Biochemist: A histidine at the very end of the target chain sits in the binding site, along with cysteines and valines. The target is a predicted metal-binding protein from Clostridiaceae, and the design is a 91-residue minibinder.

Target: MKNIAIMVCNKVTYECAGVGCFKAFNEKSKAFEIYKNEDVKLCGFFHCNGCGKDLNKELDYKINQLHNLNVDTVHMALCIDVECSRYSDIEDFLKNNGFTVVRGSH

Starting binder: GRLAEAARLARELLGLESEEAGLRFVEEILRMPPEVANRIMEEMVRRAERLPEEEREEAAERLARFRKILRDEGVPSSPELRRLAVRVIYN

Predicted complex (target, then binder):
Amino acid sequence: MKNIAIMVCNKVTYECAGVGCFKAFNEKSKAFEIYKNEDVKLCGFFHCNGCGKDLNKELDYKINQLHNLNVDTVHMALCIDVECSRYSDIEDFLKNNGFTVVRGSH
Amino acid sequence: GRLAEAARLARELLGLESEEAGLRFVEEILRMPPEVANRIMEEMVRRAERLPEEEREEAAERLARFRKILRDEGVPSSPELRRLAVRVIYN
Repeated sequence: MKNIAIMVCNKVTYECAGVGCFKAFNEKSKAFEIYKNEDVKLCGFFHCNGCGKDLNKELDYKINQLHNLNVDTVHMALCIDVECSRYSDIEDFLKNNGFTVVRGSH
Repeated sequence: GRLAEAARLARELLGLESEEAGLRFVEEILRMPPEVANRIMEEMVRRAERLPEEEREEAAERLARFRKILRDEGVPSSPELRRLAVRVIYN
């Protein structure tokens, strides 16, 4: 059993219903094809607090919640990959906090 | 590299006659104020939204790649571009 979360773009999330991400996860398509022969559980769906903020302060609570749920893998979704100029910084931050990071969702 | 890919994407998205025309389009976009560049990007997304359903997924993938290249070149998205992108690209 793998426990995963999806990180999305703060700026996109106002308008987005998450349909693409959840459809791809449920079908194990696109970036979620890596789970085709495994049991996987989606435990979180989150974003940062806004551009230009301190990542440690923004994400500390969210990271703790993910650890409490034994999440080991975070997918950085299509929207954050396309929109976020801080993508590499966020990816490094998550890795430094013990997560495997996978690029992509749908 | 990256600008050549953007030129190919622009050519495909806009039906331009050559990759040279695509490159000129990309270079023009990069010279514009971000506000103007974003209004052009918004229209490109609206055109994709009006495509027949069977063509929209590929157009959306091209737009996502094109948008990512422009972001890497220093062109941020406007709130309106992001709103349109939800409907057409991110769902």

Structural biologist: All structures and binding effects here are computed, not measured. The binder meets that site mainly through helices 4 and 5. Each step makes one change to the best binder so far, the baseline.

Biochemist: Binder Val86, on helix 5, rests against target Glu15 and Cys16. Does V86T leave the target bound more firmly?

Structural biologist: No, about as firmly in the prediction, so valine stays. Threonine keeps both contacts and adds target Val12. It is close to valine in size, and its polar hydroxyl may offset any gain in packing.

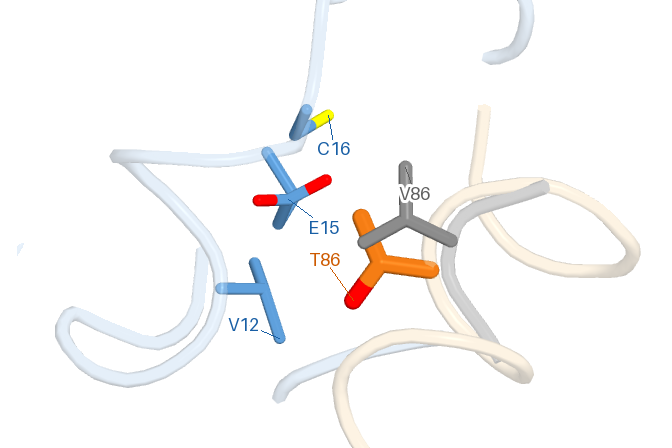
V86T, with the old side chain gray, the new one orange, and target Val12, Glu15 and Cys16 blue. These views use one predicted model apiece and draw its polar contacts as dashes; a bond that most other predictions lack is treated as absent in the text.

Biochemist: Binder Tyr90, also on helix 5, lies against target Val12, Leu78, Cys79, Val82 and Glu83. It hydrogen-bonds to Glu83 and has a backbone hydrogen bond with that terminal histidine, His106. Does Y90M disrupt association?

Structural biologist: Yes, predicted association is severely disrupted, and the binder cannot be placed reliably. Methionine is hydrophobic, but probably cannot replace the broad ring and its hydroxyl.

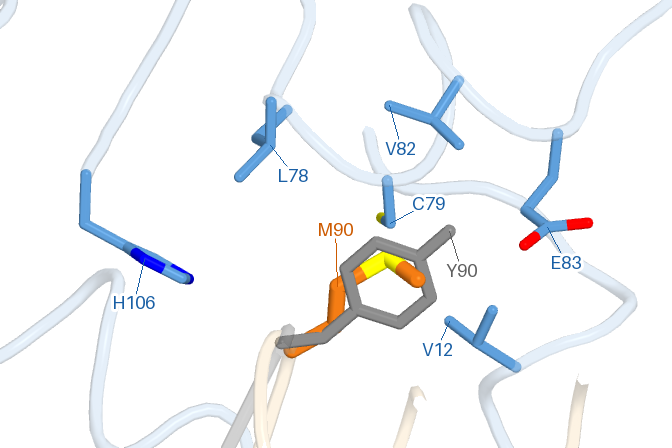
Y90M with target Val12, Leu78, Cys79, Val82, Glu83 and His106.

Biochemist: What does Y90V, at that same patch, do to affinity?

Structural biologist: It greatly reduces predicted affinity, again with no dependable bound arrangement. Valine is presumably too short to span the patch, and its side chain cannot hydrogen-bond to target Glu83.

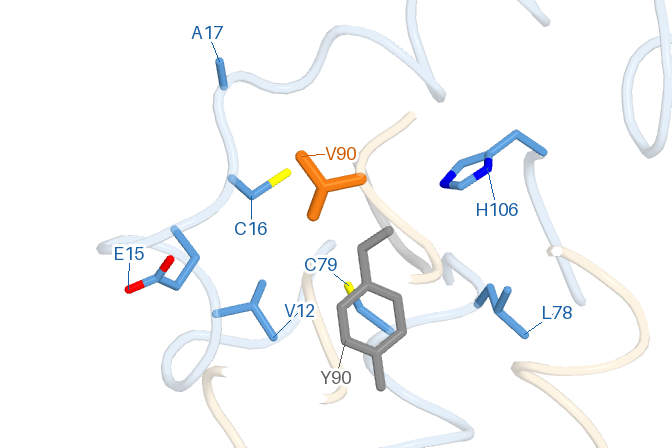
Y90V with target Val12, Glu15, Cys16, Ala17, Leu78, Cys79 and His106.

Biochemist: Does replacing that tyrosine with arginine, Y90R, leave binding unchanged?

Structural biologist: No, computed binding falls sharply, and the binder's placement is uncertain. Arginine offers length and hydrogen bonds, but its charge likely suits this largely hydrophobic patch poorly. Tyrosine stays.

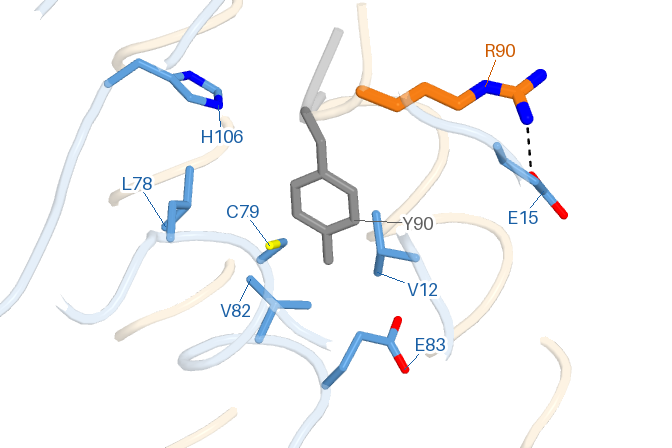
Y90R with target Val12, Glu15, Leu78, Cys79, Val82, Glu83 and His106.

Biochemist: On helix 4, binder Lys68 forms a salt bridge with target Asp81 but sits near the target's positive Arg103. Is the target held more firmly with K68E?

Structural biologist: No, less firmly in the prediction. Glutamate reverses the relationships, pairing with Arg103 while facing the negative Asp81. The new repulsion may outweigh the new pairing, though charge need not be all that matters here.

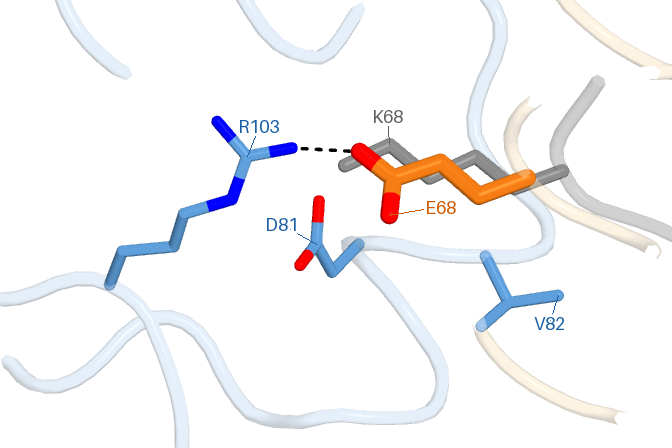
K68E with target Asp81, Val82 and Arg103.

Biochemist: Back at binder Val86, against target Glu15 and Cys16, does V86I disrupt association?

Structural biologist: No, modelled association is promoted, and this becomes the baseline. Isoleucine keeps those contacts and reaches target Val12. Threonine does too, so the extra nonpolar bulk is the likely advantage. Helix 4 also adjusts: binder Glu53 pairs with target Lys23, binder Glu61 trades target Lys30 for Leu78, and binder Lys68 loses its salt bridge.

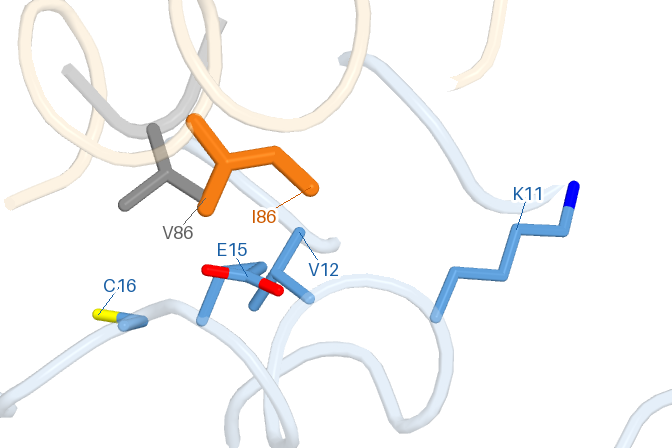
V86I with target Lys11, Val12, Glu15 and Cys16.

Biochemist: Binder Lys68 now leans on target Val82 and Glu83. What does K68R do to affinity?

Structural biologist: It reduces expected affinity. Arginine pairs with target Asp81 but approaches Arg103, and the new contacts of binder Glu53 and Glu61 disappear. Keeping the positive charge is apparently not enough; lysine's slimmer tip may fit better.

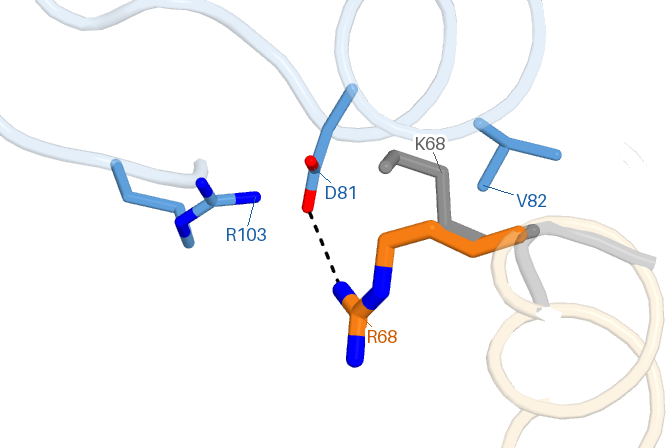
K68R with target Asp81, Val82 and Arg103, the old binder laid onto the new pose.

Biochemist: Binder Ala85, on helix 5, has no consistent contact with the target. Does A85M leave binding unchanged?

Structural biologist: Yes, predicted binding is about the same, so alanine stays. Methionine only grazes target Val82 and Glu83, probably too lightly to matter.

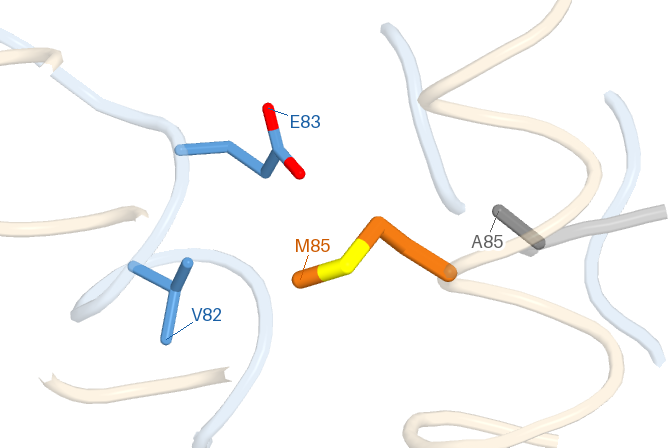
A85M with target Val82 and Glu83.

Biochemist: Binder Ala64, on helix 4, touches target Val82. Does A64V give a firmer hold?

Structural biologist: No, the computed hold is far weaker. Valine touches target Leu78 as well as Val82, but binder Glu53 and Glu61 lose their contacts with target Lys23 and Leu78. The branched side chain may wedge the helix out of position.

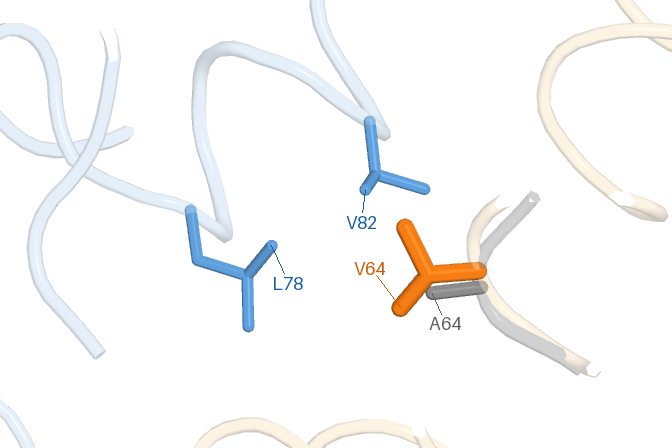
A64V with target Leu78 and Val82, the old binder laid onto the new pose.

Biochemist: Binder Glu57, earlier on helix 4, lies against target Lys30 in a salt bridge. Does E57W disrupt association?

Structural biologist: Yes, predicted association weakens. Tryptophan spreads over target Gly20, Lys23, Ala24, Lys30 and His106, but the bridge is gone, and binder Ala64 and Arg65 leave target Val82. The wider coverage seemingly does not repay those losses.

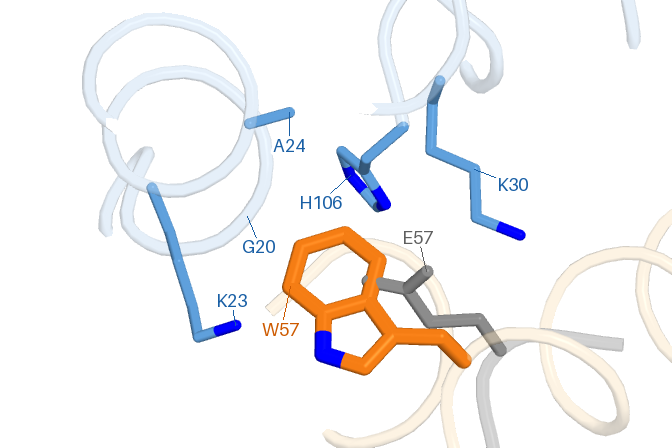
E57W with target Gly20, Lys23, Ala24, Lys30 and His106.

Biochemist: The binder's terminal Asn91 makes backbone-to-backbone hydrogen bonds with target Ala17 and Val19. What does N91H do to affinity?

Structural biologist: It reduces modelled affinity steeply. Only the Ala17 bond survives, and binder Glu53 loses its salt bridge. The bulkier ring may keep the backbone from lining up with the target.

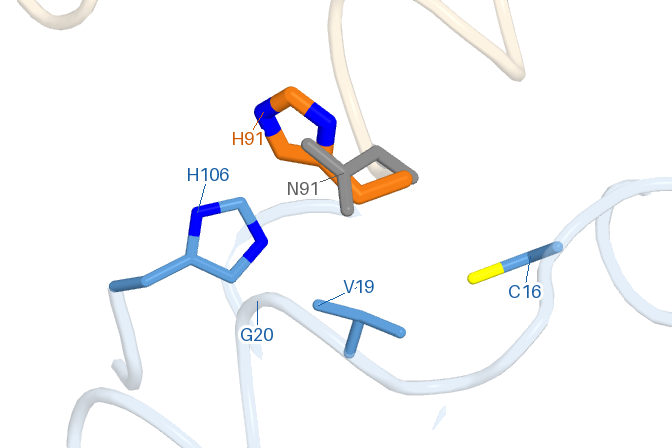
N91H with target Cys16, Val19, Gly20 and His106.

Biochemist: Binder Ile89, on helix 5, just brushes target His106. Does I89L leave binding unchanged?

Structural biologist: No, predicted binding goes up, and leucine joins Ile86 in the baseline. It brushes His106 just as lightly, so the contacts do not explain the gain. Leucine generally favors helices more than isoleucine does, which might steady the neighboring Tyr90.

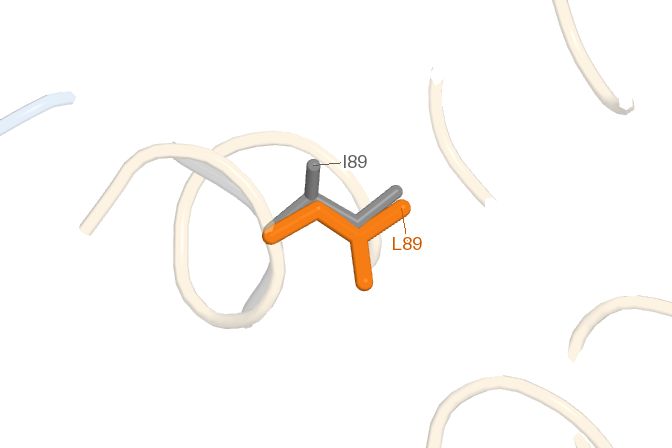
I89L, with no target residue close enough to be drawn.

Biochemist: Binder Arg87, on the same helix, forms a salt bridge with target Glu15. Is the target bound more firmly with R87H?

Structural biologist: No, far less firmly in the prediction. Histidine touches Glu15 and hydrogen-bonds to it, but is shorter and mostly neutral. Losing the charge pair is the likely cost, alongside shifted contacts on helix 4.

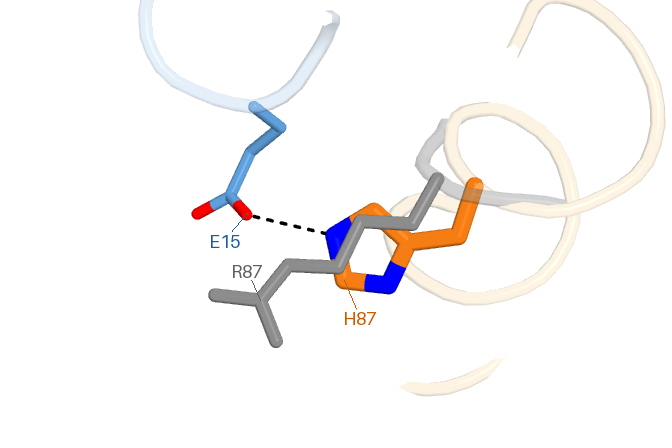
R87H with target Glu15.

Biochemist: In this baseline, binder Glu57 only skims target Lys30 and His106. Does E57D disrupt association?

Structural biologist: No, computed association is essentially unaffected, and glutamate stays. Aspartate rests against Lys30. The position seems to accept either acid more readily than a bulky tryptophan.

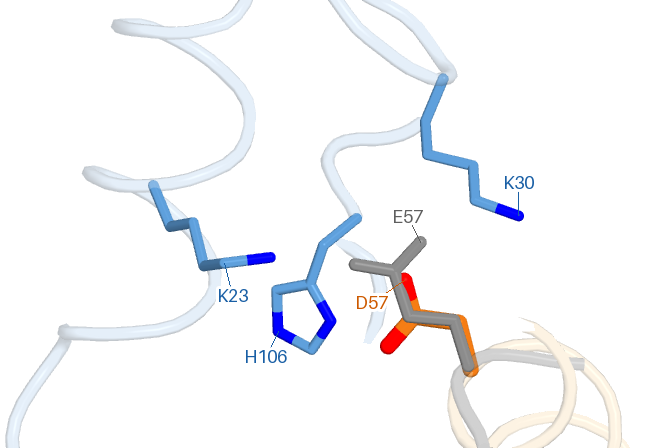
E57D with target Lys23, Lys30 and His106.

Biochemist: Binder Ala64 still sits against target Val82. What does A64L do to affinity?

Structural biologist: It cuts predicted affinity sharply. Leucine reaches target Leu78 and Val82, while binder Glu61, Arg65 and Lys68 each lose packing. Together with the valine result, this suggests the helix needs a small residue here to lie close.

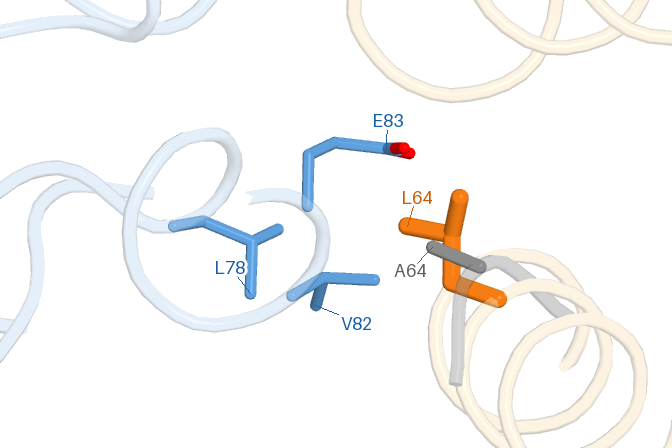
A64L with target Leu78, Val82 and Glu83.

Biochemist: Binder Leu89 has only its glancing contact with target His106. Does L89N leave binding unchanged?

Structural biologist: No, modelled binding drops a long way, with no trustworthy placement of the binder. So light a contact hardly explains that. Asparagine is polar and a poor helix former, so it may unsettle the binder's own structure.

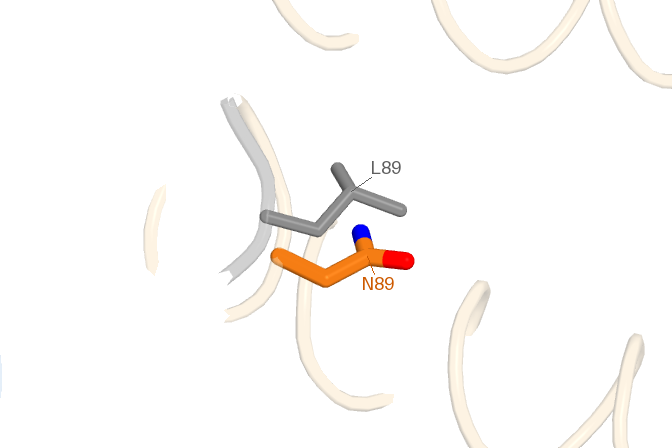
L89N, with no target residue close enough to be drawn.

Biochemist: Binder Arg65, on helix 4, forms a salt bridge with target Asp81 and lies against Val82. Does R65Y hold the target more firmly?

Structural biologist: No, less firmly by prediction. Tyrosine touches target Leu78, Asp81 and Val82 and hydrogen-bonds to Asp81, which probably makes up only partly for the lost salt bridge.

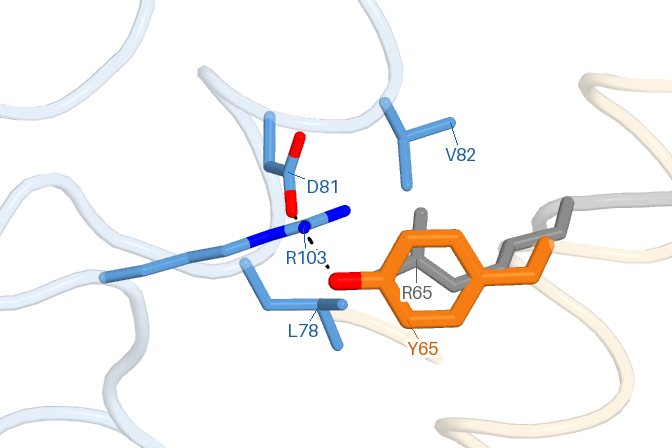
R65Y with target Leu78, Asp81, Val82 and Arg103.

Biochemist: With Leu89 in the baseline, binder Lys68 still contacts target Val82 and Glu83. Does K68R disrupt association in this setting?

Structural biologist: Yes, predicted association suffers badly. Arginine again pairs with target Asp81 near Arg103, and the binder shifts, losing contacts made by its Glu53, Glu61 and Ala64. Arginine may pull helix 4 into a poorer arrangement.

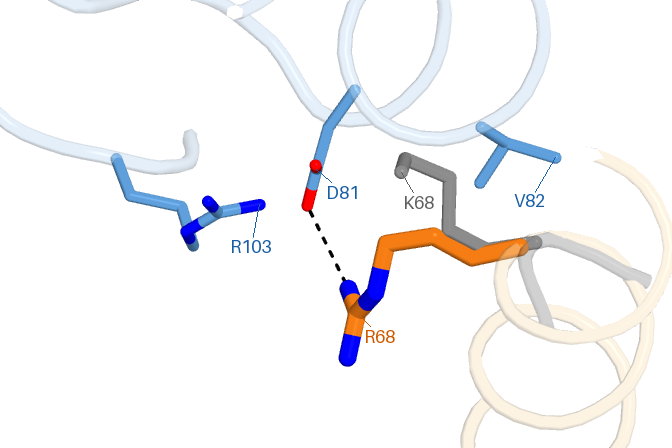
K68R with target Asp81, Val82 and Arg103, the old binder laid onto the new pose.

Biochemist: Returning to binder Arg65, against target Asp81 and Val82, what does R65I do to affinity?

Structural biologist: It greatly reduces expected affinity, so arginine stays. Isoleucine makes no lasting target contact. Tyrosine keeps a polar link to Asp81 and loses less, suggesting that both reach and charge count.

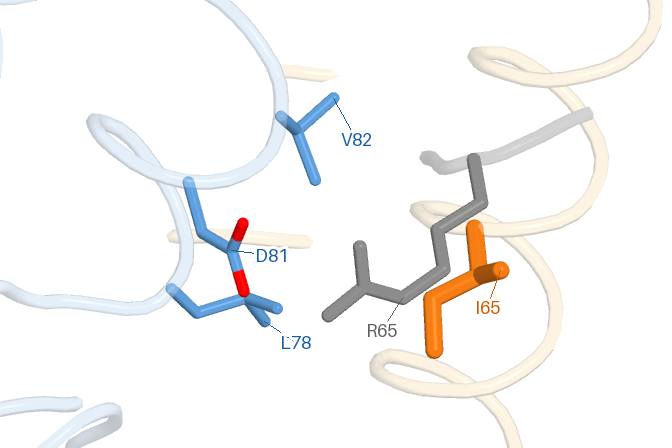
R65I with target Leu78, Asp81 and Val82.

Biochemist: Which design comes out best overall?

Structural biologist: The one carrying V86I and I89L. It is predicted to bind far better than the starting binder, and its interface is modelled with confidence.

Its sequence: GRLAEAARLARELLGLESEEAGLRFVEEILRMPPEVANRIMEEMVRRAERLPEEEREEAAERLARFRKILRDEGVPSSPELRRLAIRVLYN

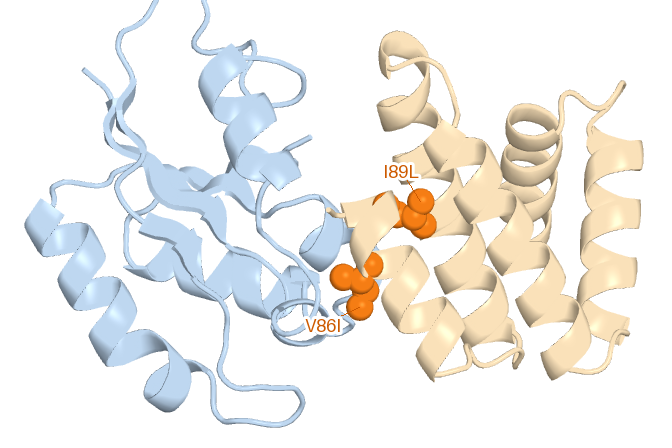
The whole final complex, with the target pale blue, the binder pale orange, and the changed side chains, Ile86 and Leu89, as orange spheres.

Biochemist: So what does this target want from a binder?

Structural biologist: On helix 5, the predictions favor Tyr90 against the target's Val12, Leu78 and Cys79, hydrogen-bonded to Glu83. Nearby they favor a nonpolar isoleucine at binder position 86 and a positive Arg87 facing target Glu15. Leucine is preferred at binder position 89 despite hardly meeting the target, and the binder's Asn91 keeps backbone bonds with target Ala17 and Val19.

On helix 4, they favor a small Ala64 against target Val82, a long, positive Arg65 for target Asp81, and lysine over arginine or glutamate at 68. Binder position 85 tolerates methionine and 57 tolerates aspartate, without clear gain. The predictions argue against replacing the binder's tyrosine, adding bulk at 57, 64 or 91, giving up the charge at 65 or 87, or putting asparagine at 89. A side chain that touches more of the target can still lower predicted affinity when its neighbors lose their own contacts.